Mutating a minibinder against a Paenibacillus transcriptional regulator

The target is a transcriptional regulator from Paenibacillus, or possibly one domain of it: MELEGRFFRMIRELTARMHAVRSERLKEIGLTLPQMLVMIQVYQEPKTIGGIVEAVQLSYSTVSGIVDRLERDGWVERVGDLQDRRVIWIHKTKRLEEAKERYKLFEEHAYGELLSGLTPEELDMVSESVNLILNQMEKKVEEKKA

The starting binder has 68 residues: SEENKRIRELLEIIRELVKEMDENGEISPEERDDAHEQLSLAISFVDMGDLSIYIKLVVIDLTAFINQ

Predicted complex (target, then binder):
């Protein structure tokens, strides 16, 4: 019990720290995490604001404001649907395409630099431990759903 | 891959449970927003085909969160 509680507090601290590092790296290039989430959604294919809202689970007003800012800064553009003028598609721009490659914006392995000091053997140990815990957590999620 | 499908499914189940906890008043607005941001990020990366240690840690952390 006490050991298990300390372990999960460590996991929470680790995930919070990794999340904060991603946010700080985005700030260095003038972006926020919610902005990156919206950019990911339209990078694969154009989407309406409603489609983005559904994917990222932010309010419509929040997504609309993010799209406004991204459009103003040249990251995305609004394009009217050719068949239904009430439909507005949010498209990536060339600036977004170039930034993805230049800054590796959507690489979830952005934390590789943070782990670069570990030996391959140490990385294997961490991976095995994480997978062991993950298998246990899968059972807990399934039990909670039931 | 099979692993990606399983993790994707877990993340969706966790997302629904967080929504239920929010509706029941069991978590703060900050906890809700933080959880959904983490979920949206993890799901986006899994959908792009990536499955890192970070995503697995997010599943572990959020599973502990929903079971407290």
């Amino acid at each position: 019990m006490e050991l298990e509680g300390r372990f999960f507090r460590m996991i929470r601290e680790l995930t919070a720290r990794m999340h904060a590092v991603r946010s700080e790296r985005l700030k260095e290039i003038g972006l926020t995490l919610p902005q990156m989430l919206v950019m990911i959604q339209v990078y694969q294919e154009p989407k309406t604001i409603g489609g983005i809202v559904e994917a990222v689970q932010l309010s419509y007003s929040t997504v609309s404001g993010i799209v406004d800012r991204l459009e103003r800064d040249g990251w995305v553009e609004r394009v009217g649907d050719l068949q239904d003028r009430r439909v507005i598609w949010i498209h990536k721009t060339k600036r977004l395409e170039e930034a993805k490659e230049r800054y590796k914006l959507f690489e979830e392995h952005a934390y590789g630099e943070l782990l670069s000091g570990l030996t391959p053997e140490e990385l294997d140990m961490v991976s095995e431990s994480v997978n062991l815990i993950l298998n246990q957590m899968e059972k807990k999620v399934e039990e909670k759903k039931a | 891959s099979e692993e990606n499908k399983r993790i994707r499914e877990l993340l969706e189940i966790i997302r629904e449970l967080v929504k239920e906890m929010d509706e029941n008043g069991e978590i703060s607005p900050e906890e809700r927003d933080d959880a959904h941001e983490q979920l949206s990020l993890a799901i986006s990366f899994v959908d792009m085909g990536d499955l890192s240690i970070y995503i697995k840690l997010v599943v572990i952390d959020l599973t502990a969160f929903i079971n407290q």

The site is mostly helical. Binder helix 1 lies along the target from Leu134 to Lys145, and helix 2 covers target Leu33, Leu37, Ile40 and Phe106. Helix 3 meets a hydrophobic surface that includes target Phe8, Leu14, Met18 and Val130, with Arg12 nearby. All structures and binding effects here are model predictions, and experiments might show something different. Each design adds mutations to the baseline, the best binder so far.

With S40Y+I60F, computed binding goes down sharply. Binder Ser40 originally hydrogen-bonds to the backbone of target Val56, while Ile60 nestles among target Phe8, Ile133, Leu134 and Met137. The mutant has no reliable predicted placement, so crowding by either new ring is only an inference.

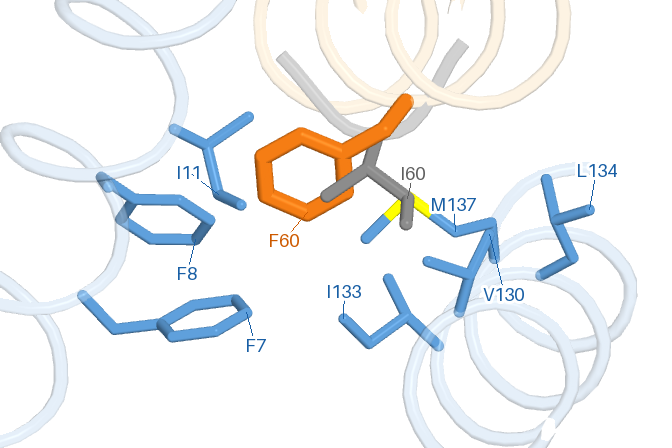
I60F near target Phe8, Ile133, Leu134 and Met137, with the old side chain gray, the new one orange and target residues blue. Dashes in these pictures mark polar contacts in a single prediction; some don't hold up in repeat predictions, and the text doesn't count them.

K56L+D61E scores far below the baseline. On helix 3, Leu56 still touches target Val130 and Leu134 but cannot make lysine's hydrogen bond to Asn131. Glu61 keeps the salt bridge to target Arg12. The missing bond may matter, as may contacts lost elsewhere with target Phe8, His19 and Leu134.

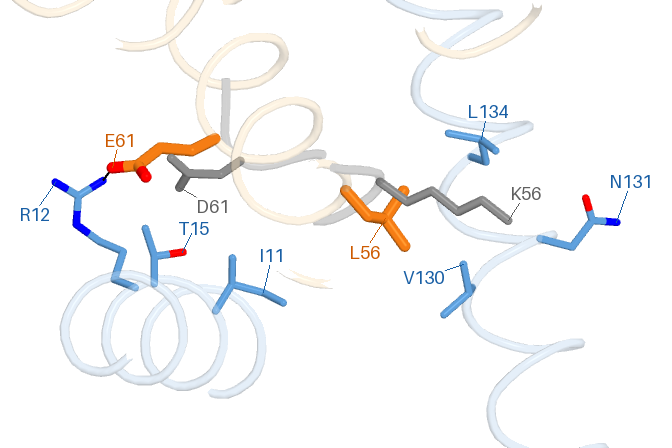
K56L and D61E with target Arg12, Val130, Asn131 and Leu134.

Predicted binding is stronger with Q38Y+D61R, which becomes the baseline. On helix 2, Tyr38 rests against target His19, which glutamine only grazed. Arg61 gives up the salt bridge to target Arg12 but hydrogen-bonds to its backbone and to target Thr15. Arginine's reach and tyrosine's broad face could each explain the gain.

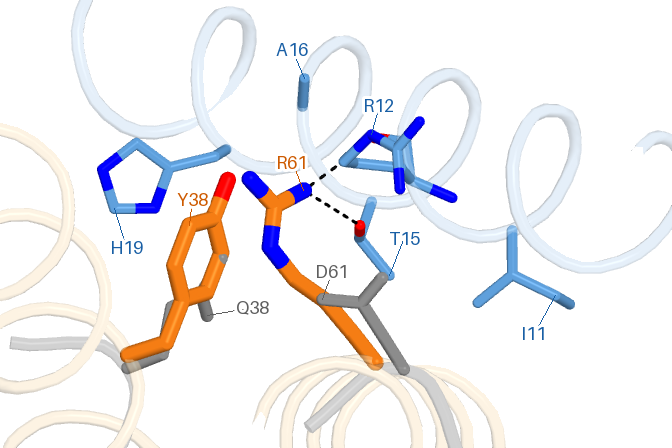
Q38Y and D61R with target Arg12, Thr15 and His19.

R6K+L57M leaves predicted binding essentially unchanged and is not kept. Lys6 preserves the salt bridge from helix 1 to target Glu138. Met57 retains target Leu14 and Val130 and also reaches Ile11 and Met18. Both mutations conserve the original chemistry, and the extra contacts bring no evident benefit.

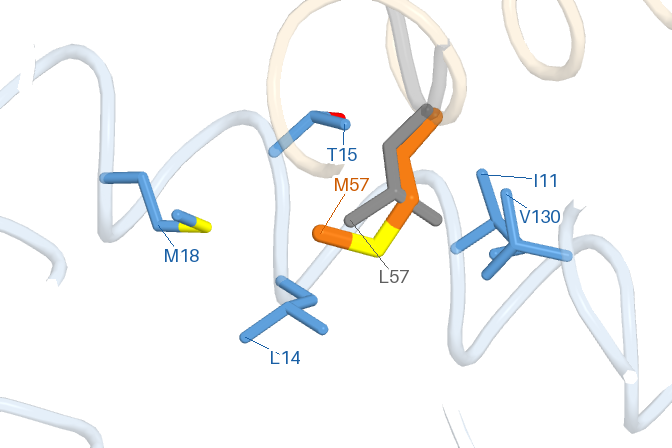
L57M among target Ile11, Leu14, Met18 and Val130.

I7D+Y54V is predicted to be very harmful. In the baseline, Ile7 covers target Leu134, and Tyr54 lies against target Met18, Glu108 and Tyr111. No dependable complex emerges, but aspartate would put charge against a nonpolar surface, and valine would leave much of the ring's space empty.

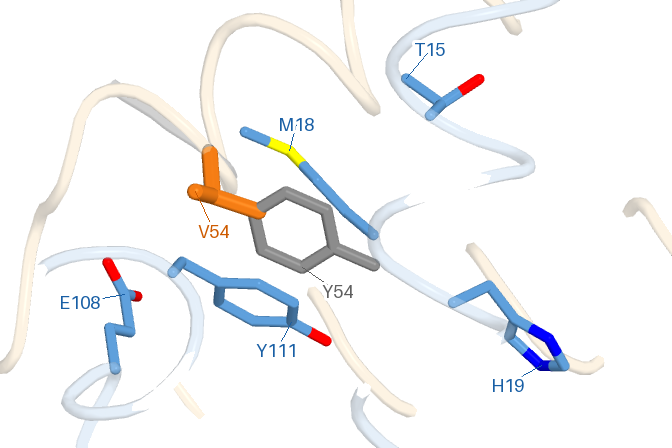
Y54V beside target Met18, Glu108 and Tyr111.

For V58A+R61Y, predicted binding is much weaker. Val58 only brushes target Thr15, whereas Arg61 hydrogen-bonds to target Arg12 and Thr15. A rigid tyrosine may be unable to replace those bonds, or alanine may loosen the binder's own packing. The modelled complex is too uncertain to tell.

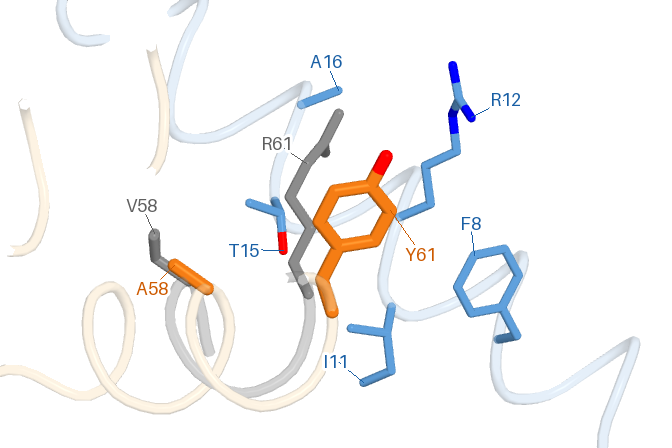
V58A and R61Y near target Arg12 and Thr15.

Y54Q+I60Y greatly reduces predicted binding, and the binder cannot be placed with confidence. Glutamine removes the ring beside target Met18 and Tyr111, while tyrosine brings bulk and a hydroxyl to the hydrophobic patch around target Phe8 and Ile133. Both positions have now appeared in two poor designs, although never alone.

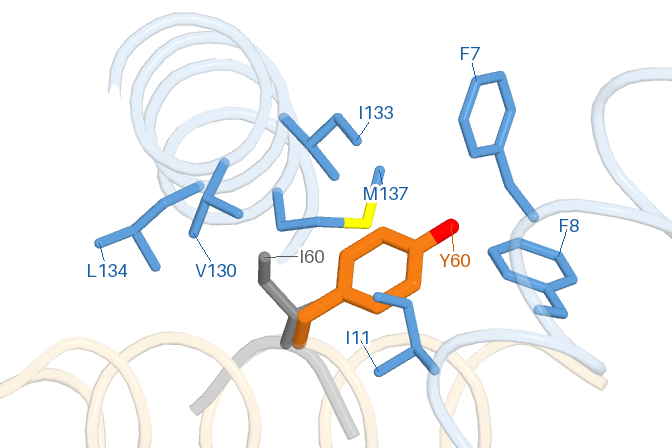
I60Y among target Phe8, Ile11, Ile133 and Met137.

L10I+Y54F is predicted to be harmless but no help, so the baseline stays. Ile10 keeps leucine's contacts with target Glu138 and Val141 and adds Glu142. Phe54 holds all of tyrosine's partners and adds target Thr15 and His19. Set beside valine and glutamine, this suggests that the ring at position 54 matters more than its hydroxyl.

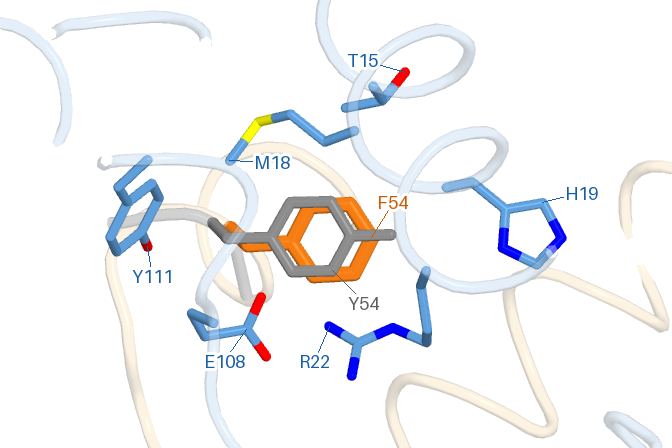
Y54F with target Thr15, Met18, His19 and Tyr111.

Computed binding goes up with F45L+I53L, and both mutations join the baseline. Phe45 touched target Arg22, Met36, Ile40 and Phe106, of which the smaller Leu45 keeps only Phe106. On helix 3, position 53 shifts from target Ser127 to Val126 and Val130, a more natural match for a nonpolar side chain. Binder Tyr54 also gains a hydrogen bond to target His19. Better fit may outweigh the lost contacts, though neither mutation is tested separately.

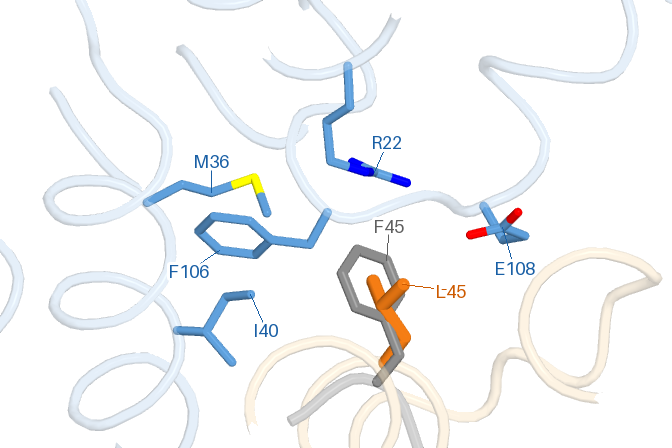
F45L near target Arg22, Met36, Ile40 and Phe106.

S40T+R61Q scores below this baseline. Thr40 touches target Leu37 and Val56 but loses serine's hydrogen bond to the Val56 backbone. Gln61 still bonds to target Thr15 but no longer to the Arg12 backbone. Either lost bond could account for the drop.

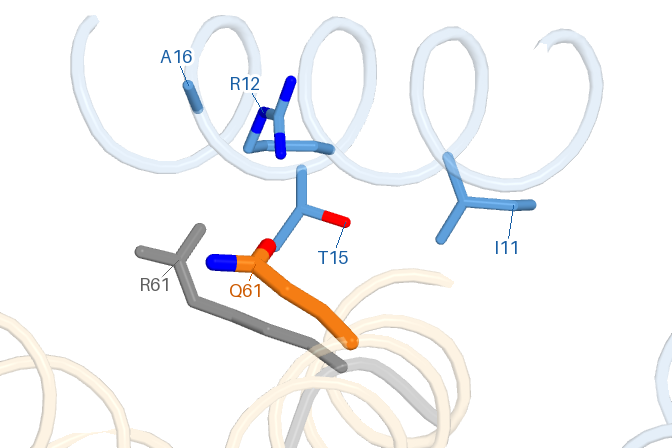
R61Q beside target Arg12 and Thr15.

With M48L+R61Q, predicted binding is weaker. Leu48, on helix 2, keeps target Ile40, Gln44 and Phe106 but misses Tyr43, which the longer methionine reaches. Gln61 again lacks the bond to the target Arg12 backbone. Two declines sharing R61Q point toward arginine's value without proving it.

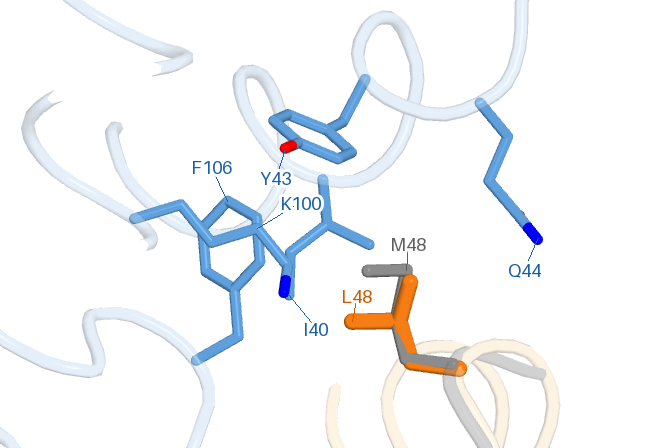
M48L with target Ile40, Tyr43, Gln44 and Phe106.

I13M+Y38H is predicted to be harmful. On helix 1, Met13 stays against target Val141 but trades Lys145 for Glu142. His38 touches target Thr15 and His19 as tyrosine does, yet binder Tyr54 loses its hydrogen bond to His19. The smaller ring may support this cluster less well.

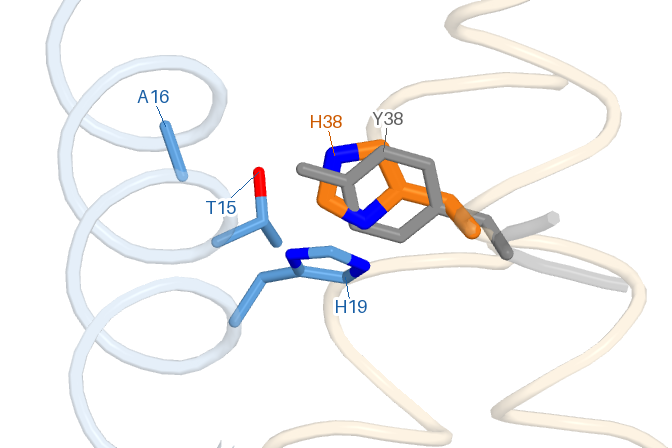
Y38H near target Thr15, Ala16 and His19.

Computed binding goes down steeply for L41M+L57H, leaving no trustworthy structure to inspect. In the baseline, Leu41 sits against target Arg22, Leu33 and Leu37, and Leu57 against target Leu14. Since methionine at 57 appears tolerated, burying a polar histidine is a plausible cause, but L41M may contribute.

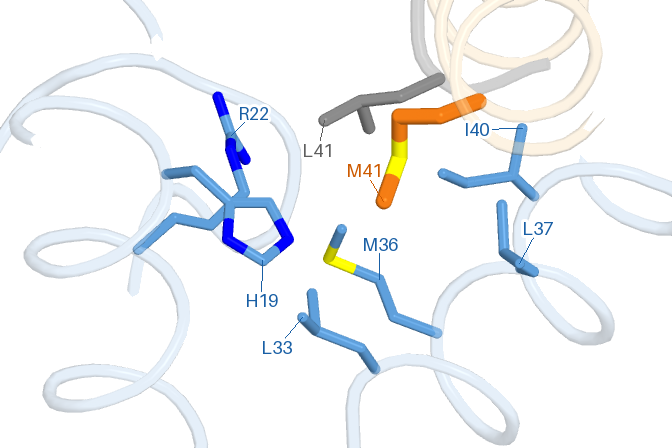
L41M among target Arg22, Leu33 and Leu37.

E3K+N67D reduces predicted binding. Both positions lie near the binder's ends and start with only glancing contacts. Lys3 finds no stable partner, while Asp67 settles against target Lys144, a seemingly favorable pairing. These contacts do not explain the result, although binder Arg6 and Arg61 lose hydrogen bonds to target Asn135 and Thr15, respectively.

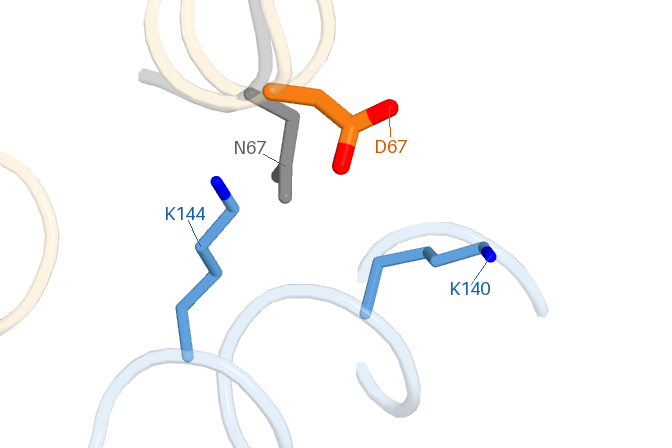
N67D beside target Lys140 and Lys144.

R6I+N67Q scores below the baseline. Arg6 makes a salt bridge with target Glu138 and a hydrogen bond to Asn135, and isoleucine can make neither. Gln67 remains as peripheral as asparagine, so position 6 is the likelier cause.

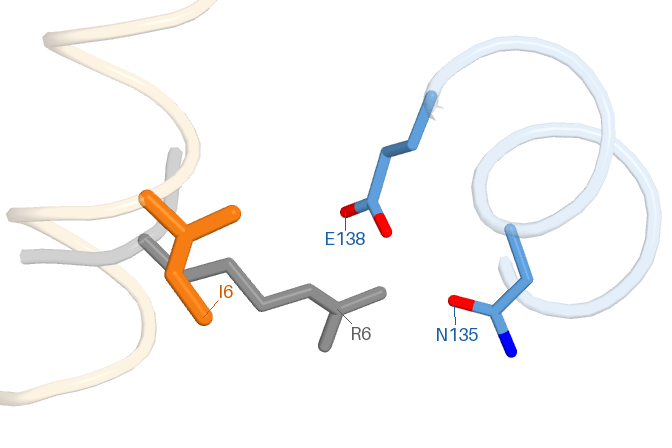
R6I near target Asn135 and Glu138.

For R15L+S44F, predicted binding is reduced. Leu15 loses arginine's faint contact with target Ala55. On helix 2, Phe44 reaches target Tyr43 and Phe106 but sacrifices serine's hydrogen bond to Gln41. Binder Leu45 and Met48 also lose contacts, suggesting that the ring displaces its neighbors.

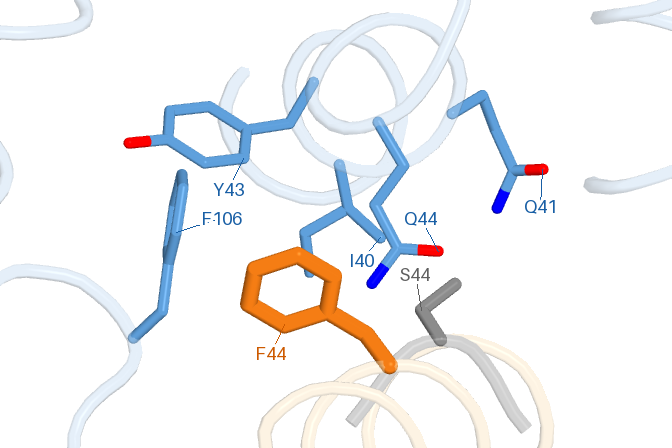
S44F with target Ile40, Gln41, Tyr43 and Phe106.

Computed binding goes down with I13P+H36L. Leu36 touches target Gln57 just as histidine does. Pro13 keeps target Lys145 but loses Val141, and because proline lacks a backbone amide hydrogen, it may also distort helix 1.

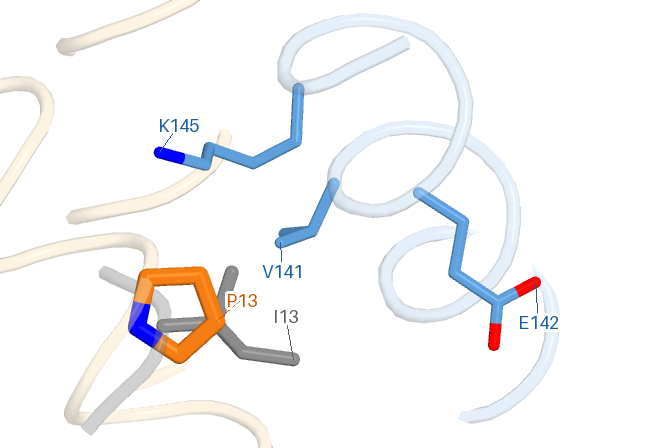
I13P beside target Val141, Glu142 and Lys145.

The best design carries Q38Y+F45L+I53L+D61R, scores far above the start and has a confidently predicted interface: SEENKRIRELLEIIRELVKEMDENGEISPEERDDAHEYLSLAISLVDMGDLSLYIKLVVIRLTAFINQ

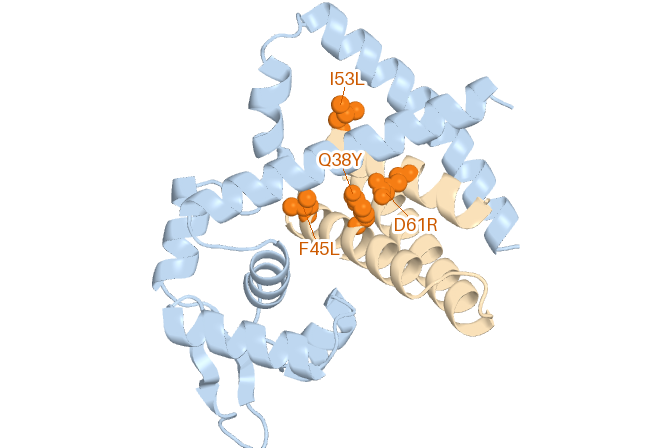
The whole final complex, with the target pale blue, the binder pale orange and side chains that differ from the start as orange spheres.

The predictions favor a closely fitted hydrophobic interface, although paired mutations make each positional preference an inference. On binder helix 3, that means leucine at 53 against target Val126 and Val130, an aromatic ring at 54 against target Met18 and Tyr111, leucine or methionine at 57, and isoleucine at 60 beside target Phe8. Helix 2 does best with Tyr38 against target His19, along with binder Leu41, Leu45 and Met48. Helix 1 contributes aliphatic side chains at 7, 10 and 13.

Around these, the predictions favor specific polar contacts: Arg61 to target Arg12 and Thr15, a positive charge at 6 for target Glu138, Lys56 for target Asn131, and small serines at 40 and 44 for the target's Val56 backbone and Gln41. They argue against aromatic rings at binder positions 40, 44, 60 and 61, polar or charged residues at 7 and 57, losing the ring at 54, and proline within helix 1.